Researcher: A tyrosine on one of the target's helices borders a stretch of strands rich in hydrophobic side chains. That site belongs to a DUF424 domain-containing protein from Nitrososphaerota, and the binder is a helical minibinder of 91 residues.

The target, possibly one domain of the protein: MLFSTKVISASGNLMLNICDPELVDKTLHDGDTKIKINPNYYAERNVDEHEAKTLLTQCNSINMVGEKTVSLAIGLGIGSEKSIRRIEGVPFLIVFKM

The starting binder: QSFRDKIIELIKLISEKLRTKESKKKIRKLIEKFLESDGDDDDIFDAVHEVQDIFDKFPDSAEIVVRVIFLFFAVPKGNPDALDELKKRLQ

Modelled complex:
């Protein structure tokens, strides 16, 4: 099982962008607003589930898209189902660990 | 590192990494919009996706994107000193 990821580093902080690989490059509509799951932001490396869990645990900020990705994080106790926003049935979850 | 120091570093990075008035203006407006908002989950979601759109157009902005998002979470809501300082530095 693979996850599409990109880690962005700034001033000692790590931001993980992670999504279900099949969603990369798709455009979703939230009313009149378009949201693109941009490969430049989400698709630097594909990683397996074990590495995805490591990244989810290590990174300070996590932007997540997709059922597999969000379910993995929730199962680790990262993030809350109450904060999931669904756009065309696709779950989005943003977690910030201060 | 103080909040003031984080803002000064962000302004310096914006000046170094964003080459056009358009890109600088987009980042400034986004930060101002966030600082004037209530900062609920919908506002944060919208801000993150606007930042992602900026990154798509200006790939060299990756560090700025990260710092803007961390700033959104670090600035106490309704803190007028933080808002005023940020507006001064983004001119």
């Amino acid at each position: 099982m693979l996850f599409s990821t990109k880690v962005i580093s700034a001033s000692g902080n790590l931001m993980l962008n992670i999504c279900d690989p099949e969603l990369v490059d798709k455009t979703l509509h939230d009313g009149d607003t378009k949201i693109k799951i941009n490969p430049n932001y989400y698709a630097e490396r594909n990683v397996d589930e074990h590495e995805a869990k490591t990244l989810l645990t290590q990174c300070n900020s996590i932007n997540m898209v997709g059922e597999k990705t969000v379910s993995l994080a929730i199962g680790l106790g990262i993030g809350s189902e109450k904060s999931i926003r669904r756009i065309e049935g696709v779950p989005f979850l943003i977690v910030f660990k201060m | 590192q103080s909040f003031r120091d984080k803002i000064i570093e962000l302004i310096k990075l914006i000046s170094e990494k964003l080459r056009t008035k358009e890109s600088k203006k987009k980042i400034r407006k986004l930060i101002e919009k966030f600082l004037e908002s209530d900062g609920d989950d919908d506002d944060i979601f919208d801000a993150v996706h606007e930042v992602q759109d900026i990154f798509d157009k200006f790939p060299d902005s990756a560090e700025i994107v990260v710092r803007v998002i961390f700033l959104f979470f670090a600035v106490p809501k309704g803190n007028p000193d933080a808002l005023d300082e940020l507006k001064k530095r983004l001119q």

Modeller: Every structure here is predicted, and every verdict on binding is computed from those structures, not measured. The starting binder has no reliable placement on the target. Each step is compared with the template, the best design so far.

Researcher: What does R89L do, in the binder's helix 5?

Modeller: It ranks better and becomes the template. The binder now has a modelled pose, yet L89 makes no consistent contact with the target. Leucine may help the binder's own helices fit together.

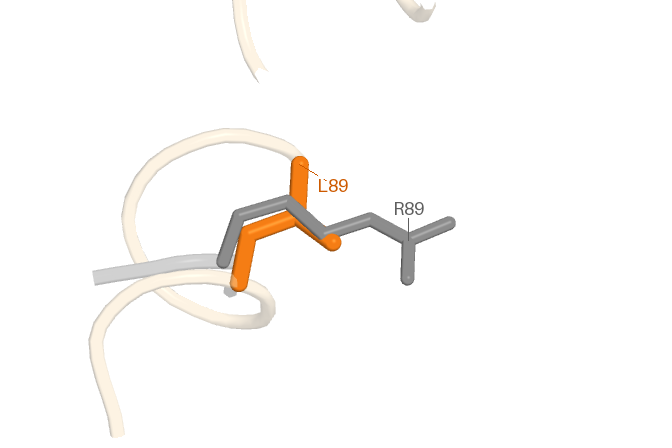
R89L, with the old binder overlaid on the new pose: old side chains are gray, new ones orange and target residues blue, though none is near enough to draw here. Throughout, dashed lines are the polar contacts of just the one model drawn; some don't hold up in repeat predictions, and the text doesn't count them.

Researcher: And Q52I, in helix 3?

Modeller: That ranks worse, so Q52 stays. Both side chains lie against the target's Y41, and the binder's S61 even gains a hydrogen bond to that tyrosine. Glutamine's long, polar side chain may suit the spot better than a branched hydrocarbon.

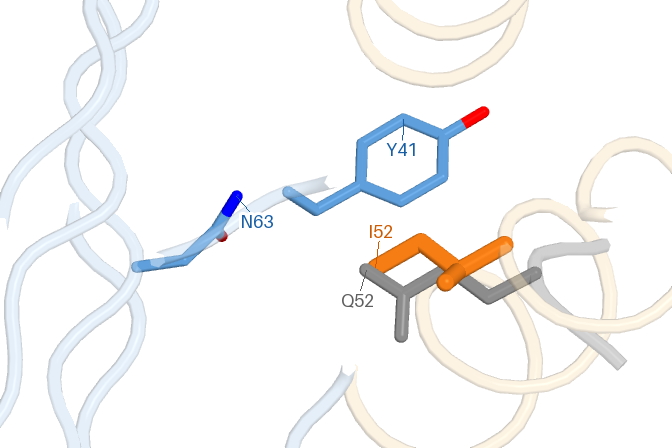
Q52I beside the target's Y41 and N63.

Researcher: What about Q52T/R67S/F70W, across helices 3 and 4?

Modeller: The combination underperforms in silico and is dropped. T52 still meets the target's Y41, but the short S67 only grazes A10, where arginine rested. The larger ring of W70 keeps the target's N13 and F96 and reaches M98, while giving up A10, M15 and S61. No single substitution can be blamed.

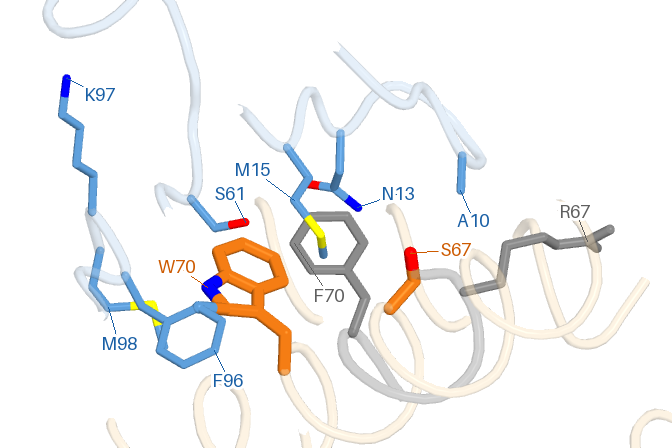
F70W and R67S among target residues including A10, N13, M15, F96 and M98.

Researcher: How does D41S/D53E/V66A fare on those same helices?

Modeller: It outperforms the template in silico, and all three substitutions carry forward. The binder's S41 rests against the target's S83, where aspartate made a hydrogen bond, and position 53 stays out of the interface. A66 keeps the target's I8 and M15 but leaves A10. Elsewhere, the binder's I44 and F45 gain the target's I94 and A62 gains K6, while H49 loses F92. A smaller residue at 66 might let the helices settle differently, but the credit is shared.

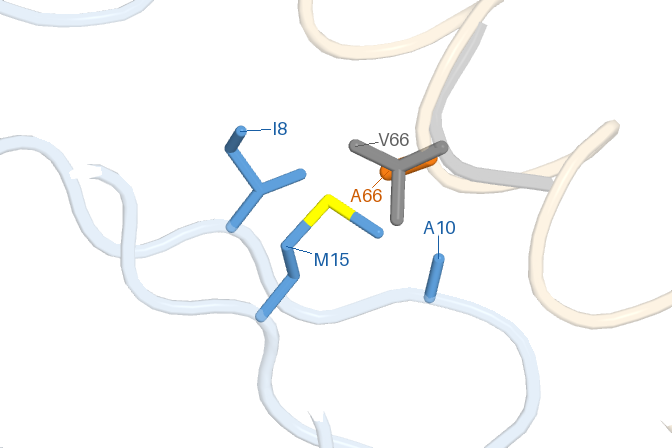
V66A with the target's I8, A10 and M15.

Researcher: Take S41G/F45K/A62M, also in helices 3 and 4.

Modeller: It ranks far worse, with no trustworthy pose, and the template stands. The binder's F45 had lain across the target's I35, R85, I87, F92 and I94, a largely hydrophobic patch where lysine is a plausible mismatch. But glycine may also loosen helix 3 by the target's S83, and methionine may crowd the space A62 had by K6, I8 and Y41.

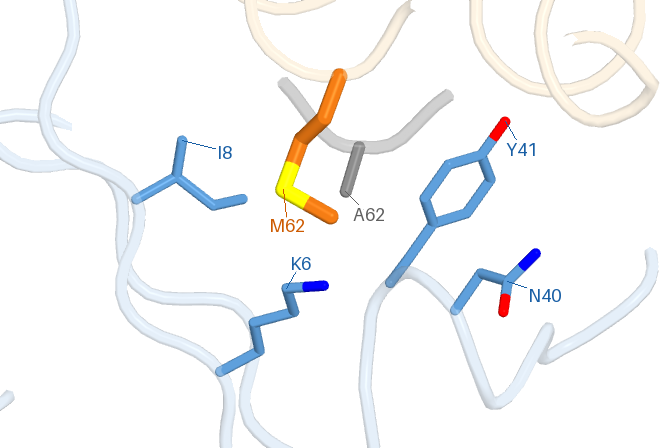
A62M near the target's K6, I8, N40 and Y41, with the variant overlaid on the earlier design's pose.

Researcher: And V65A/A66T/I69R, all in helix 4?

Modeller: This underperforms by a wide margin in silico and is discarded. The prediction no longer settles on a pose. In the template, V65 meets the target's Y41, A66 meets I8 and M15, and I69 meets M15. Adding polarity and charge to that nonpolar face is probably costly, though the substitutions aren't separated here.

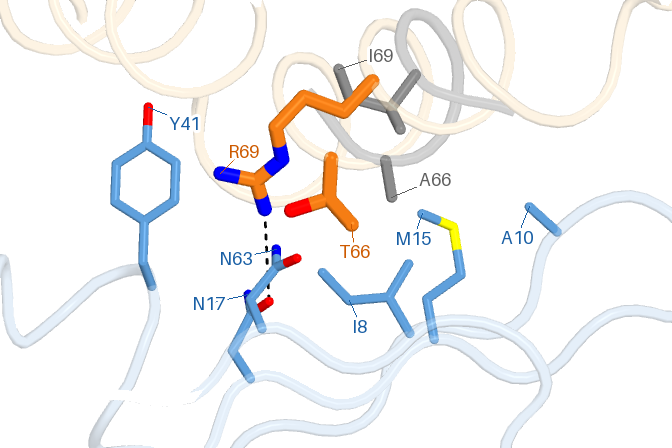
A66T and I69R with target residues including I8, A10, M15 and Y41.

Researcher: What happens with S15L, in helix 1?

Modeller: It ranks far better and is the new template. Neither serine nor leucine holds a contact with the target. Elsewhere, the binder's H49 regains the target's F92 and A74 reaches F96, while F45 lets go of I94 and A62 of K6. Leucine favors helices and buries well, so it may steady the fold behind the binding face.

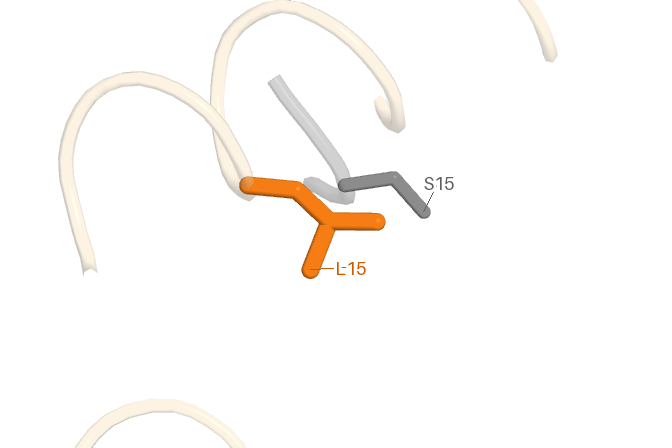
S15L, with no target residue near enough to draw.

Researcher: How about I69L, in helix 4?

Modeller: The design ranks far worse, so I69 remains. Isoleucine touches the target's M15 and F96, whereas leucine keeps only M15. The binder's A74 also loses F96, although F45 regains I94 and A62 regains K6. The two side chains are isomers, which suggests that shape matters here beyond hydrophobicity.

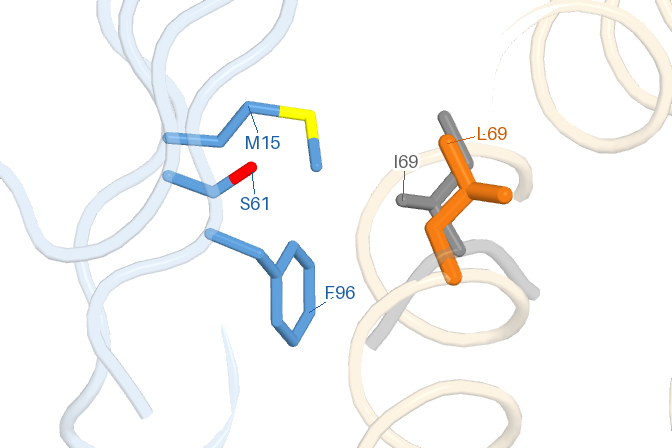
I69L with the target's M15, S61 and F96.

Researcher: What comes of H49F/R67L/F70M, in helices 3 and 4?

Modeller: A large drop in rank, and none is kept. F49 retains histidine's contacts with the target's I35 and F92, and L67 stays on A10. F70 had spanned the target's A10, N13, L14, M15, S61 and M98, but methionine holds just A10 and N13. The binder's I44, I69 and A74 all leave F96. The lost ring is a suspect, though it changes in company.

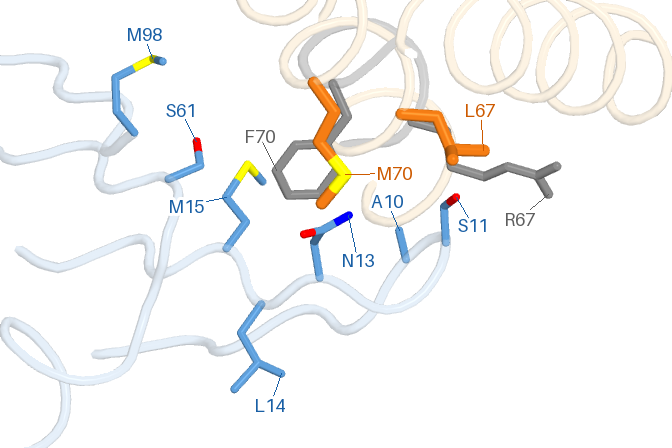
F70M and R67L with target residues including A10, N13, L14, M15 and M98.

Researcher: What does reversing a charge in helix 3 do, with D46R?

Modeller: It underperforms badly in silico, and D46 stays. Neither residue keeps a contact with the target, so the effect looks indirect. The binder's S41 leaves the target's S83, and I44 and I69 leave F96, while F45 picks up I94. The charge change may disturb how this acidic helix sits.

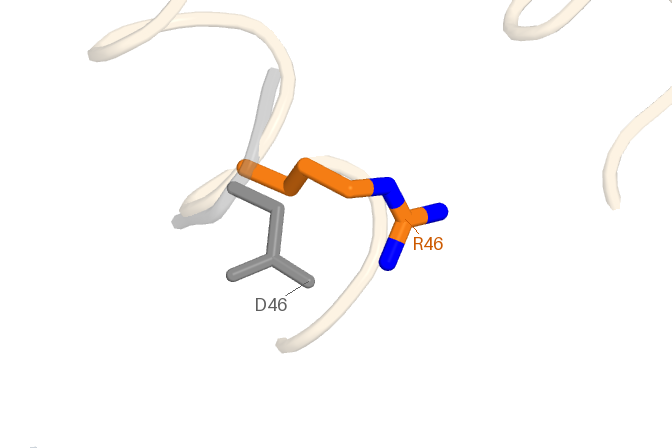
D46R, with no target residue close enough to appear.

Researcher: And removing a charge in helix 4, with E63Q?

Modeller: That ranks far worse and is set aside. Glutamate only brushes the target's I8, S9 and A10, while glutamine forms a hydrogen bond to the backbone of S9. The binder's D56 and S61 gain contact with the target's Y41, D56 adding a backbone hydrogen bond, but D56 loses its bond to N38. That loss may matter, and new hydrogen bonds evidently don't guarantee a better rank.

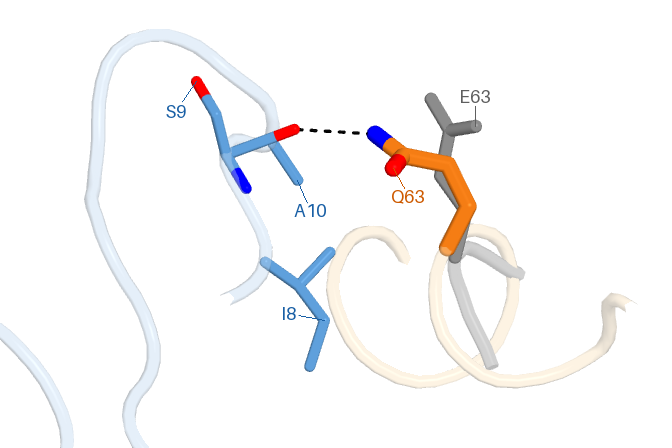
E63Q beside the target's I8, S9 and A10.

Researcher: What does F70M do alone?

Modeller: It falls far below the template in rank, so F70 is retained. Methionine reaches the target's A10, N13 and M15 but misses L14, S61 and M98, and the binder's A74 comes off F96. A flat, rigid ring probably covers this surface in a way a flexible chain cannot.

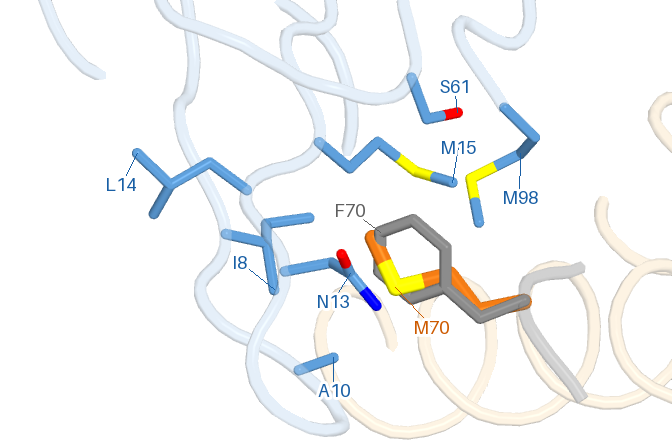
F70M among target residues including A10, N13, L14, M15, S61 and M98.

Researcher: How does L86F do, in helix 5?

Modeller: It ranks far worse, leaving the template unchanged. Neither side chain engages the target consistently, and the contacts offer no explanation. The larger ring might fit poorly within the binder.

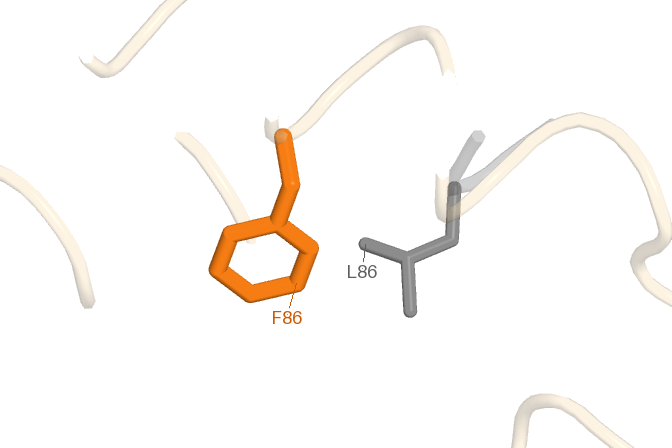
L86F, with the old binder overlaid on the new pose and no target residue within drawing range.

Researcher: Consider D46R/H49F/E85K, in helices 3 and 5.

Modeller: The set underperforms heavily in silico and isn't adopted. This time the binder's R46 comes near the target's R85, pairing two positive charges. F49 still meets I35 and F92, and the binder's K85 stays out of contact. Its S41 loses the target's S83, and I44 loses I94 and F96. In return, F55 gains a backbone hydrogen bond with Y41, F70 gains F96 and F73 gains I94. Repulsion may contribute, but D46R also ranks far worse without that close approach.

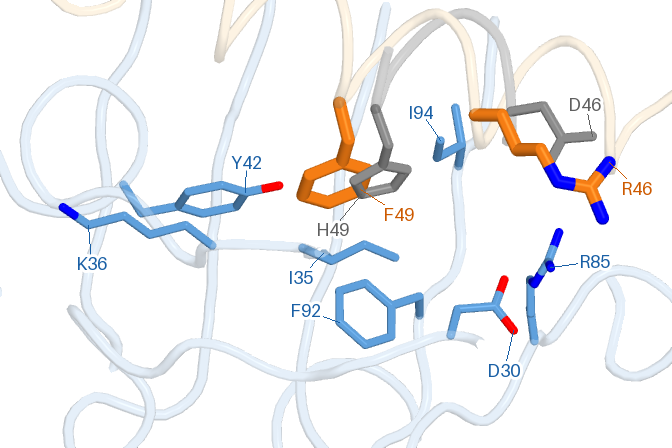
H49F and D46R with target residues including I35, R85, F92 and I94.

Researcher: What about Q52M, in helix 3?

Modeller: Its rank is far worse, and glutamine stays. Methionine preserves both the side-chain contact and the backbone hydrogen bond with the target's Y41, and only the binder's F70 slips off L14. That explains little. With isoleucine also ranking worse, the polar amide may be what counts.

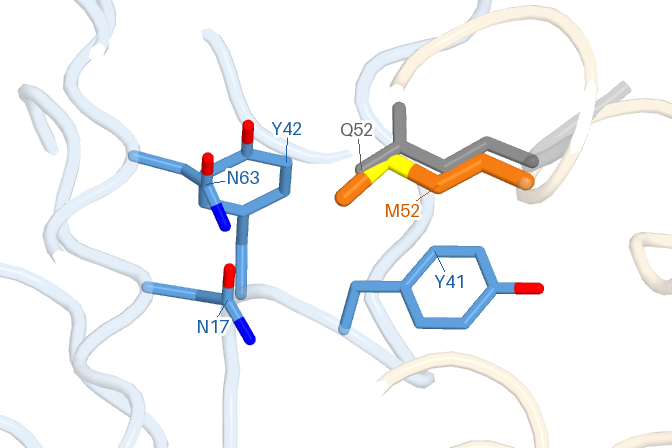
Q52M with the target's N17, Y41, Y42 and N63.

Researcher: And H49F by itself?

Modeller: Against the template it ranks far worse, so H49 is kept. Both rings lie against the target's I35 and F92. The binder's F45 gains I94 and F70 loses L14, which hardly accounts for the drop. Histidine's smaller, polar ring may fit better despite the hydrophobic neighbors.

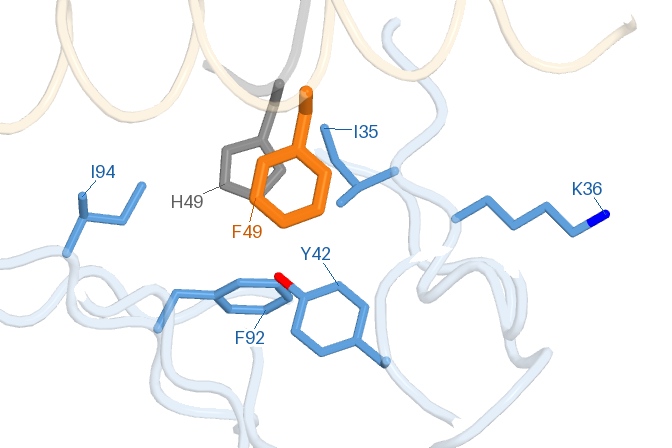
H49F with the target's I35, K36, Y42, F92 and I94.

Researcher: How does D56S turn out, further along helix 3?

Modeller: It underperforms sharply in silico and is left behind. Aspartate makes a hydrogen bond to the target's N38, whereas serine merely skims N38, N40 and Y41. The binder's I44 and A74 lose F96, and F70 trades L14 for F96. Serine is probably too short to maintain that polar anchor.

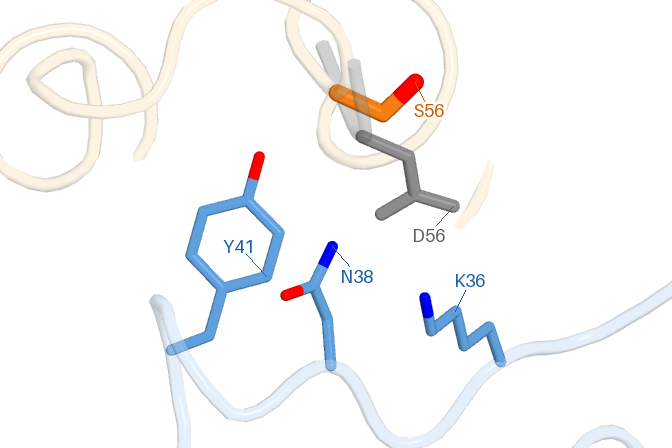
D56S near the target's K36, N38 and Y41.

Researcher: What does V65A do on its own, in helix 4?

Modeller: It ranks far worse, so valine remains. Alanine still touches the target's Y41, but the binder's F70 loses L14 and A74 loses F96. Valine's extra bulk against the tyrosine may hold the rest of the helix in position.

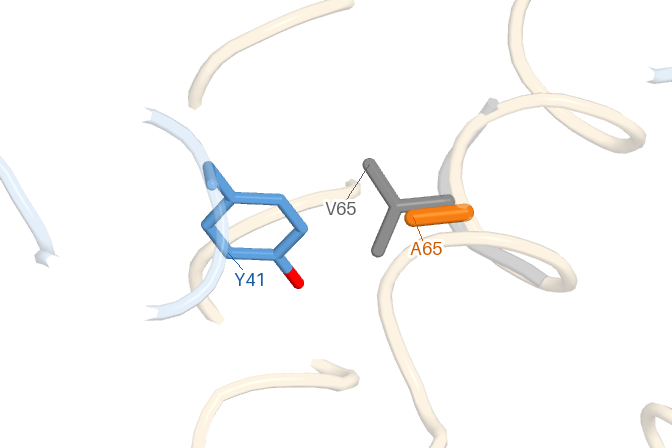
V65A next to the target's Y41.

Researcher: And A62L/E63Q/F73E, along the same helix?

Modeller: The trio ranks far worse and is not carried forward. No dependable pose remains. Leucine adds bulk where A62 met the target's Y41, and glutamate puts a charge where F73 lay against F96. Either could be disruptive, but E63Q, at the edge of I8, S9 and A10, already ranks far worse alone.

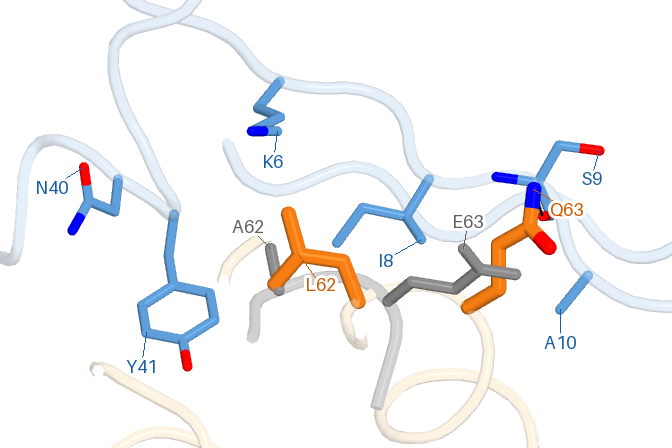
A62L and E63Q with the target's K6, I8, S9, A10, N40 and Y41.

Researcher: Which design is best overall?

Modeller: The one carrying S15L/D41S/D53E/V66A/R89L. It ranks far better than the start, and its interface is predicted with confidence.

Its sequence: QSFRDKIIELIKLILEKLRTKESKKKIRKLIEKFLESDGDSDDIFDAVHEVQEIFDKFPDSAEIVARVIFLFFAVPKGNPDALDELKKLLQ

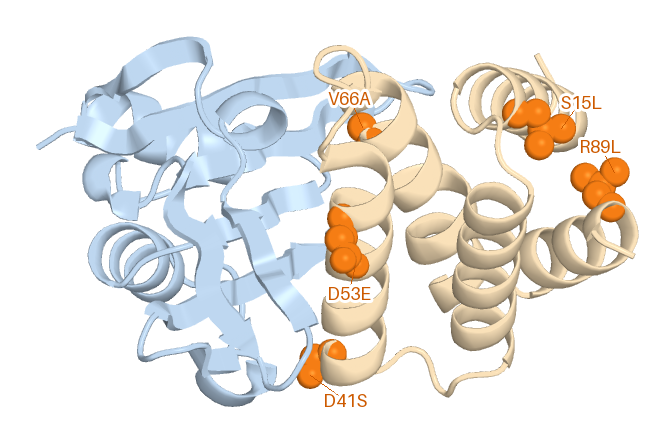
The whole final complex, with the target pale blue, the binder pale orange and side chains that differ from the start as orange spheres.

Researcher: So what does this target want from a binder?

Modeller: The predictions favor two helices that present closely fitted hydrophobic side chains, with polar residues at the margins. On the binder's helix 3, an aromatic F45 covers the target's I35, R85, I87 and F92, beside H49. Aliphatic I44 and V48 meet I94, and I44 also meets F96. On helix 4, the ring of F70 spreads from the target's A10 to M98, the branched I69 bridges M15 and F96, and F73 and A74 add cover on F96. A small A66 fits over I8 and M15.

The target's Y41 is met by the binder's Q52, A62 and V65, and the predictions prefer glutamine at 52 and valine at 65. Nearby, D56 forms a hydrogen bond to the target's N38. At the other end of helix 3, D42 makes a salt bridge with R85, though no step tests it. Away from the interface, leucines at 15 and 89 are favored, probably for supporting the fold.

The predictions argue against giving up the acids at binder positions 46, 56 and 63, against more hydrophobic residues at 49 and 52, and against methionine at 70. Charges on the hydrophobic face look unfavorable too, though they appear only in combinations. Even conservative swaps such as I69L and L86F are best avoided here.